# Binder design against a Pseudoalteromonas tetraodonis protein

The target was a substrate-binding domain-containing protein from Pseudoalteromonas tetraodonis.

Target sequence: MHEVPYSVAPCVLPNYSKAGHLVTSALLTNTLNTLIFIGDNSQTSKAQAAGFIIACEQKKVTEYDVITNAKSSVLQAKQLFNEALVNQPYISAVVCANDIVAHGVLAAAPHLLNSIVSCQHVPVHTGLGYTFTCANINTQELAKRSILVLQEQLQNNTTPVKTLVNVNLQIRETP

Starting minibinder: QYFSIEDFFIIFYLVYKKGGLPQAKEYIKQMKKNSEYRDHNHDAVILYDEFLEALEEIEKKKKQ

A model of the two together, with the target as the first chain:
């Protein structure tokens, strides 16, 4: 159970640190030299980055970095990755906060397609597949749990707690 | 932009506390419209539909 300290309101969140850990661990089968995490300054990205760091430490990856100034833009993520290459020309894999960041990295480095992972899949209503290995959120469970927690808080006036909903690994689909 | 579940939940909680179930449903319907037609954020649309479904289940139980 991954309850967090006091918050002003009860809330139910995906387990973002597990998401970061899962997708990073999926990359760490052998021989990756330099890994980076790309996200922003949000609490979501901070939790994802924490999971990324834990996975790197568990596999004894000695060259990794966390980049936190991405925005919700494919173009900006592309530019950020190209800047990272100046300082780290041997980047072999990228853990992205979400699919938008992942598409930016892919645009900069198409050869890394199999080494780009996403901590938050953005499902497409029209049936597009899984471009990147990613963490999937059970959105139905998130919604139902959120409503139940909210009702309990309003009925019982209990101390607010953050509740985490599990996430699952989805391996990218290949043609 | 990026969808933040934590920010959504905080605002949703406050709307529900102030205006109850009808106001919470209206808030989610408006957020769904914005995400679909303004932001083209299909991930958010799916989540909002799941919230609407959960709220409707609550209304159904209250009538029993």
């Amino acid at each position: 159970m991954h309850e967090v300290p006091y918050s002003v309101a009860p809330c139910v969140l995906p387990n973002y640190s597990k998401a970061g850990h899962l997708v990073t661990s999926a990359l760490l089968t052998n021989t990756l030299n330099t890994l980076i995490f790309i996200g922003d300054n949000s609490q979501t990205s901070k939790a994802q980055a924490a999971g990324f760091i834990i996975a790197c430490e568990q596999k004894k990856v000695t060259e990794y970095d966390v980049i936190t100034n991405a925005k919700s833009s494919v173009l900006q993520a592309k530019q950020l990755f190209n800047e990272a290459l100046v300082n780290q020309p041997y980047i072999s894999a990228v853990v992205c906060a979400n699919d938008i960041v992942a598409h930016g990295v892919l645009a900069a480095a198409p050869h890394l397609l199999n080494s780009i992972v996403s901590c938050q899949h953005v499902p497409v209503h029209t049936g597009l597949g899984y471009t990147f290995t990613c963490a999937n959120i059970n959105t139905q469970e998130l919604a139902k749990r959120s409503i139940l927690v909210l009702q309990e808080q309003l009925q019982n006036n209990t101390t607010p707690v953050k509740t985490l909903v599990n996430v699952n690994l989805q391996i990218r689909e290949t043609p | 932009q990026y969808f933040s579940i934590e920010d959504f939940f905080i605002i949703f909680y406050l709307v529900y506390k102030k205006g109850g179930l009808p106001q919470a449903k209206e808030y989610i319907k408006q957020m769904k419209k914005n995400s679909e037609y303004r932001d083209h954020n299909h991930d958010a649309v799916i989540l909002y539909d799941e919230f609407l479904e959960a709220l409707e289940e609550i209304e159904k139980k209250k009538k029993q």

All structures described here, and every gain, loss or lack of change, were computed rather than measured.

## 1. Position 46

Replacing isoleucine 46 with lysine was predicted to make no real difference. With either residue in its third helix, the binder could not be placed reliably on the target. The starting sequence remained the working design.

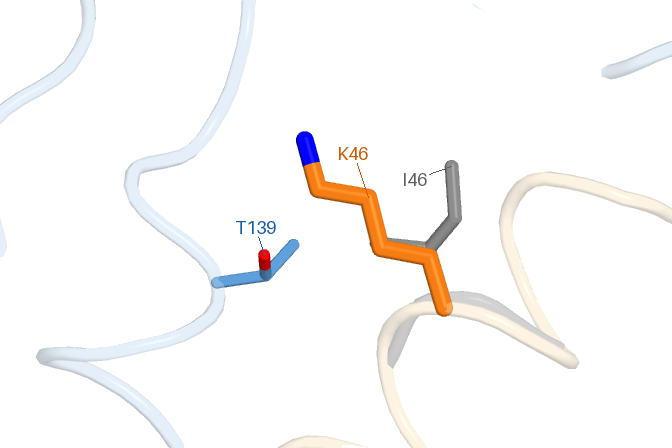
Isoleucine 46 (old, gray) to lysine (new, orange) with target Thr139 (blue), the old binder overlaid on the new pose. Here and below, any dashes link polar atoms that lie close in one sampled model; the discussion ignores those that don't recur across predictions.

## 2. Position 2

The predicted effect of changing tyrosine 2 to isoleucine was neutral. Exchanging an aromatic ring for a branched aliphatic group in the N-terminal loop left the binder's position uncertain, and the replacement was dropped.

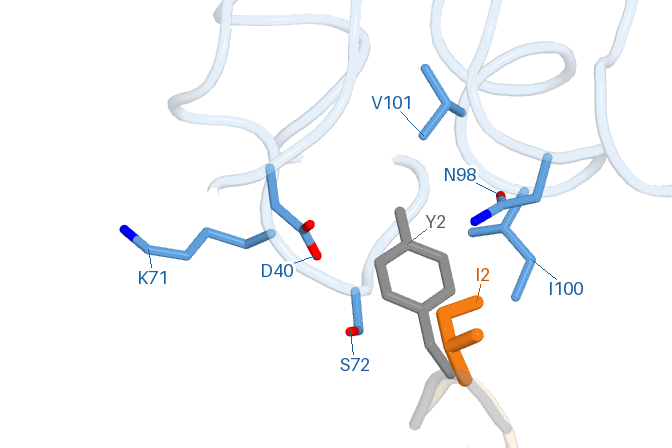
Tyrosine 2 to isoleucine, with target Ser72, Asn98 and Ile100.

## 3. Position 1

Glutamine 1 to methionine was expected neither to help nor to hurt. A more hydrophobic terminal residue still gave no well-defined complex, so the working design stood.

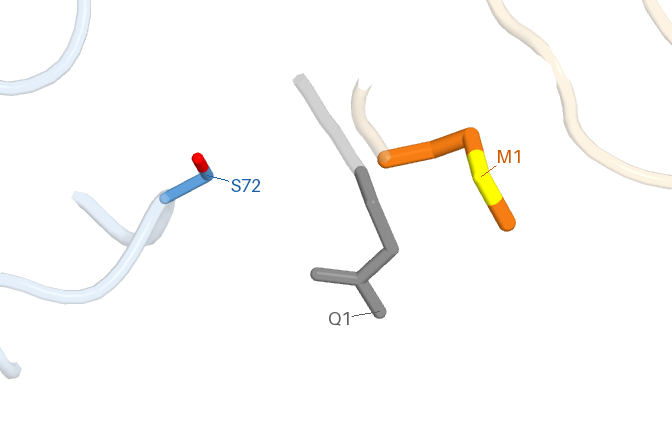
Glutamine 1 to methionine, with target Ser72.

## 4. Positions 3 and 5

A candidate combining phenylalanine 3 to valine with isoleucine 5 to phenylalanine was predicted to bind better. The previously unplaced binder now docked, with Phe5 in its first helix resting against target Val12, Leu13 and Leu142. Val3, in the loop, made no consistent contact. A broad aromatic ring plausibly anchored this hydrophobic patch, although the replacements were not tested separately. Both entered the working design.

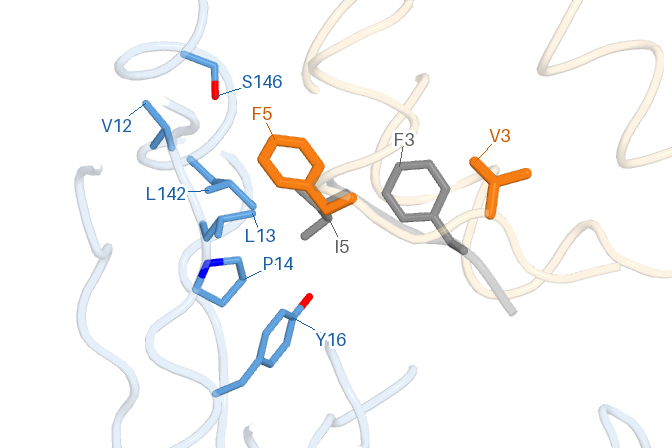
Isoleucine 5 to phenylalanine and phenylalanine 3 to valine, with target Val12, Leu13 and Leu142.

## 5. Position 50

Glutamate 50 to methionine was predicted to be harmful. From the third helix, Glu50 had lain against target Thr139 and Gln140 and hydrogen-bonded to Thr139. With methionine, the docking became uncertain, suggesting that this polar spot favored a good hydrogen-bond acceptor. Glutamate was retained.

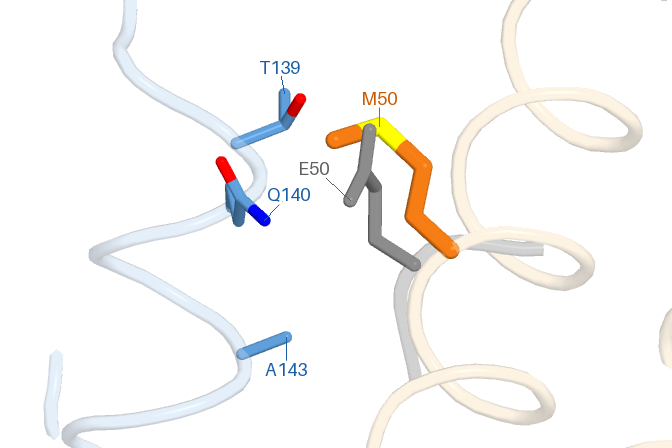
Glutamate 50 to methionine, overlaid on the earlier pose, with target Thr139 and Gln140.

## 6. Positions 6 and 17

Together, glutamate 6 to tyrosine and lysine 17 to glutamate were expected to hurt. In the first helix, Glu6 had contacted target Cys11 and Leu13, and Lys17 had lain against target Leu154. The candidate lacked a dependable placement and was discarded. The added bulk, the charge reversal or both could have been responsible.

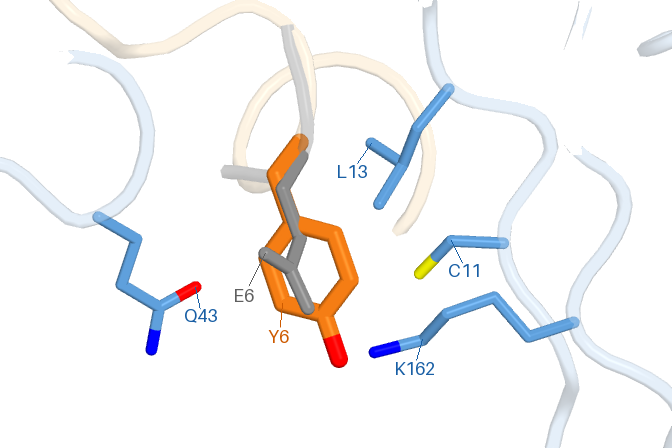
Glutamate 6 to tyrosine, overlaid on the earlier pose, with target Cys11 and Leu13.

## 7. Positions 6 and 51

Changing glutamate 6 to arginine and phenylalanine 51 to tyrosine had a negative predicted effect. Phe51, in the third helix, had covered target Ala143, Ser146 and Ile147, but the candidate's position was unresolved. A hydroxyl may have fitted poorly on this largely nonpolar surface, or arginine poorly where Glu6 had met target Cys11 and Leu13. Neither was kept.

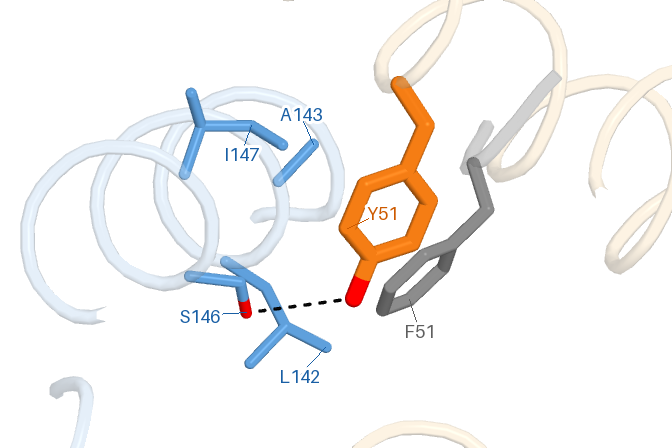
Phenylalanine 51 to tyrosine, with target Ala143, Ser146 and Ile147.

## 8. Positions 2 and 13

Tyrosine 2 to valine, paired with tyrosine 13 to serine, was predicted to be helpful. Val2 reached target Ser72, whereas Tyr2 had had no lasting partner. In the first helix, Tyr13 had touched target Ala9, Leu150 and Leu154, but Ser13 kept only Leu150. Binder Ile58 also loosened from target Ile147. These contacts did not readily explain the gain, though smaller side chains may have eased crowding. Both replacements were carried forward.

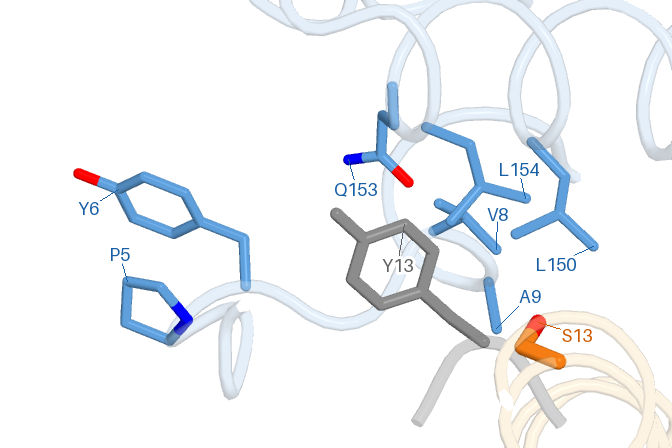
Tyrosine 13 to serine, with target Ala9, Leu150 and Leu154.

## 9. Position 46

On this working design, isoleucine 46 to lysine was expected to hurt. Ile46 had rested on target Thr139, which lysine only grazed. Binder Tyr16 lost its hydrogen bond to target Gln151, and binder Leu47 left target Leu142. New contacts with target Asn98, Pro123 and Ile147 apparently did not compensate, and isoleucine stayed.

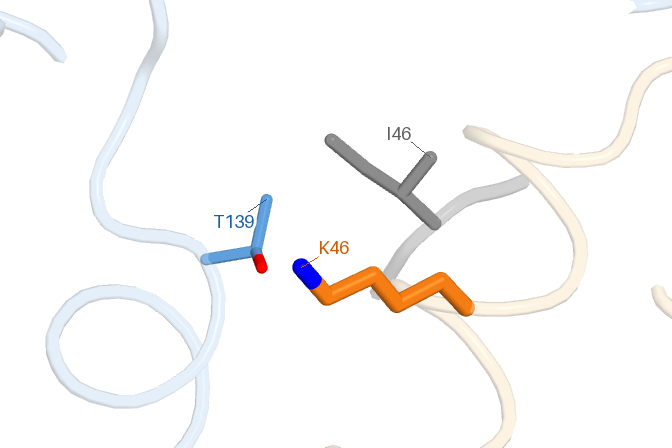
Isoleucine 46 to lysine with target Thr139, the old binder overlaid on the new pose.

## 10. Positions 5 and 12

With phenylalanine 5 changed to lysine and phenylalanine 12 to glutamine, the binder was predicted to bind far worse. Phe5 had engaged target Leu13 and Leu142, and Phe12, further along the first helix, target Ile147 and Leu150. No reliable complex remained. Charged or polar groups probably suited these hydrophobic patches poorly, though the blame could not be divided. The candidate was discarded.

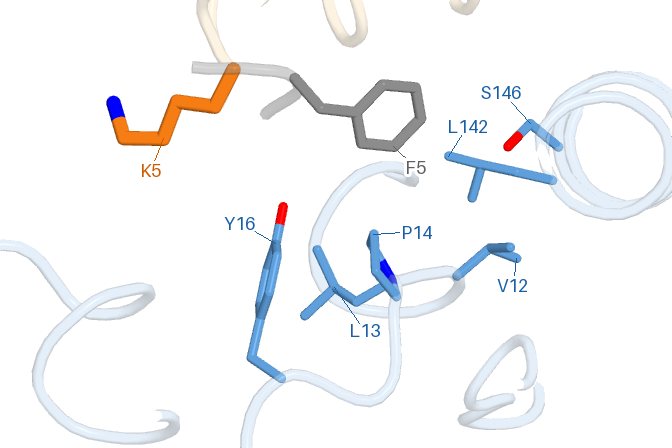
Phenylalanine 5 to lysine, overlaid on the earlier pose, with target Leu13 and Leu142.

## 11. Position 16

The predicted effect of tyrosine 16 to aspartate was strongly negative. This first-helix tyrosine had spread across target Leu150, Gln151 and Leu154 and hydrogen-bonded to Gln151. Aspartate left the binder without a settled position, presumably because a short, charged side chain could not cover the leucines. It was not adopted.

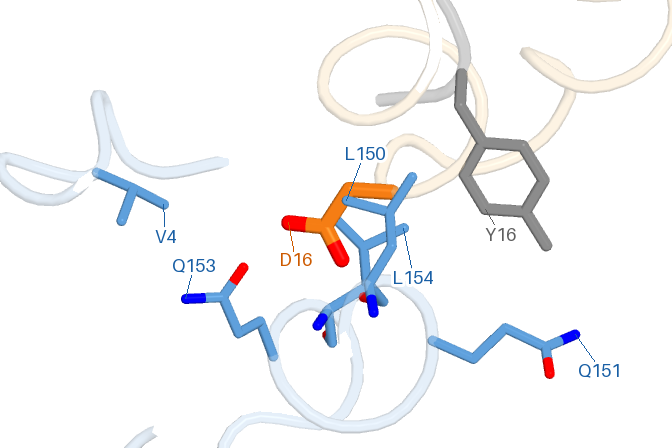
Tyrosine 16 to aspartate, overlaid on the earlier pose, with target Leu150, Gln151 and Leu154.

## 12. Positions 12 and 57

Phenylalanine 12 to leucine, together with glutamate 57 to isoleucine, was predicted to be harmful. Leu12 kept target Leu150 but lost Ile147, while Ile57 in the third helix lacked Glu57's faint contact with target Lys144. The binder shifted, gaining contacts with target Pro10, Val122 and Pro123 but losing others, including the hydrogen bond to target Gln151. Leucine may have been too small, although removing a negative charge near Lys144 could also have mattered. Both were dropped.

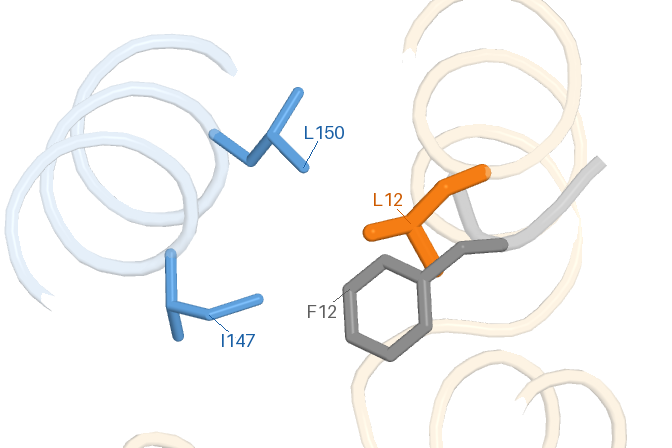
Phenylalanine 12 to leucine, with target Ile147 and Leu150.

## 13. Position 58

Isoleucine 58 to alanine had a positive predicted effect. Both residues, late in the third helix, only brushed target Ile147 and Gln151. Elsewhere, binder Phe9 gained target Cys11 and Val12, and binder Asp43 gained target Pro123, while binder Leu47 lost target Leu142. Trimming a peripheral side chain may have let the helices settle more favorably. Ala58 joined the working design.

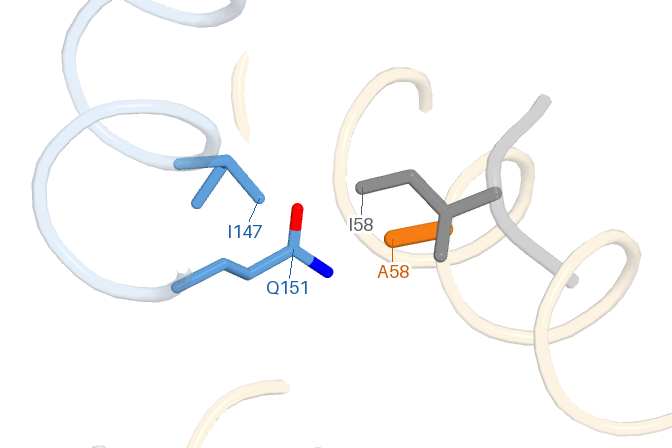
Isoleucine 58 to alanine, with target Ile147 and Gln151.

## 14. Position 16

Tyrosine 16 to phenylalanine was expected to help. Phenylalanine covered the same target residues, Leu150, Gln151 and Leu154, and by this stage tyrosine no longer showed its hydrogen bond to Gln151. Taken with the aspartate result, this suggested that the site favored a nonpolar ring and had no need of the hydroxyl. Phe16 was kept.

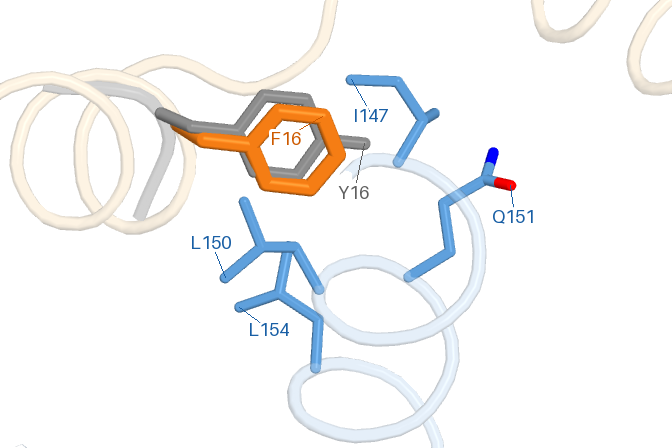
Tyrosine 16 to phenylalanine, with target Leu150, Gln151 and Leu154.

## 15. Positions 12 and 46

The candidate carrying phenylalanine 12 to valine and isoleucine 46 to lysine was predicted to bind much worse. Val12 lost target Ile147 and scarcely reached Leu150, while position 46 still only skimmed target Thr139. The first helix also lost contacts from Phe5, Ser13 and Lys17, although the third gained some through Glu50 and Ala54. Valine was probably too short to stand in for the ring, but lysine may have contributed. Neither was retained.

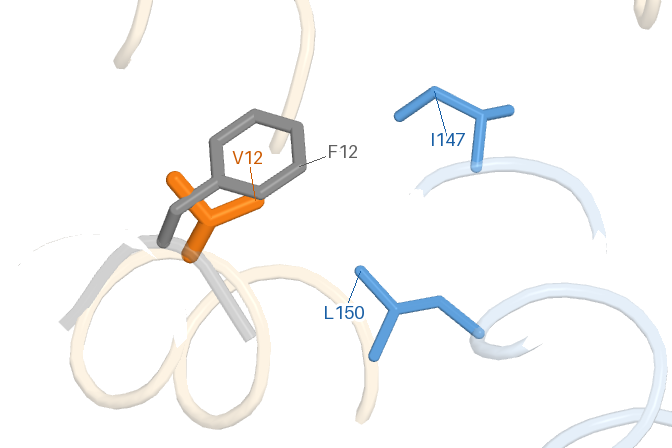
Phenylalanine 12 to valine, with target Ile147 and Leu150.

## 16. Position 46

Alone, isoleucine 46 to lysine was predicted to be harmful, and it was dropped. The light touch on target Thr139 disappeared and binder Asp43 lost target Val122, although binder Glu50 gained a hydrogen bond to Thr139. Lysine seemed to unsettle nearby packing whenever the binder had a defined position. The decline was smaller than in the preceding candidate, implying that Val12 had added a penalty of its own.

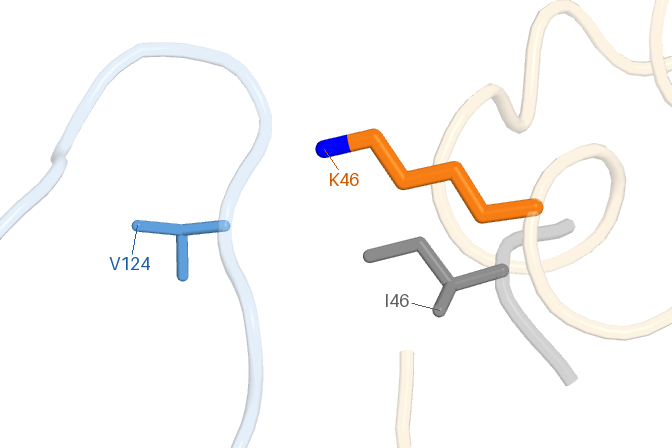
Isoleucine 46 to lysine, with target Val124.

## The resulting design

The best design was candidate 14, which carried Val2, Val3, Phe5, Ser13, Phe16 and Ala58. It was predicted to bind far better than the start, with a confidently modelled interface.

Final sequence: QVVSFEDFFIIFSLVFKKGGLPQAKEYIKQMKKNSEYRDHNHDAVILYDEFLEALEEAEKKKKQ

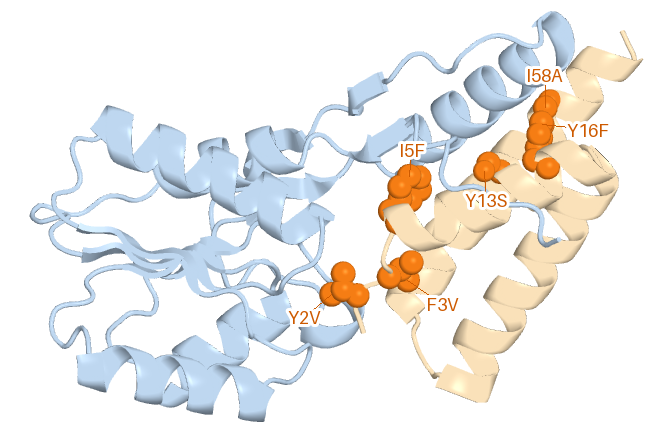
The final complex, with the target pale blue, the binder pale orange and side chains differing from the start as orange spheres.

## What the target favored

The predictions favored a row of aromatic side chains along the binder's first helix. Phe5 covered target Leu13, Pro14 and Leu142, and Phe9 spanned target Pro10 to Val12, Ser146 and Leu150. Phe12 met target Ile147 and Leu150, and Phe16 met target Leu150, Gln151 and Leu154. From the third helix, Phe51 covered target Ala143, Ser146 and Ile147, supported by binder Ala54 and Leu55.

Polar residues served the edges. Binder Glu50 lay against target Thr139 and Gln140, binder Asp43 hydrogen-bonded to the backbone of target Val124, and binder Lys17 to target Gln153. The roles of Phe9, Asp43, Ala54 and Leu55 rested on contacts alone, since they were never varied.

Small residues were favored at binder position 58 and, as a pair, at 2 and 13. The predictions argued against aspartate at 16, methionine at 50 and lysine at 46. On the evidence of paired replacements only, they also disfavored shrinking Phe12, adding polarity at 5, 12 or 51, and exchanging Glu6 for a bulkier residue.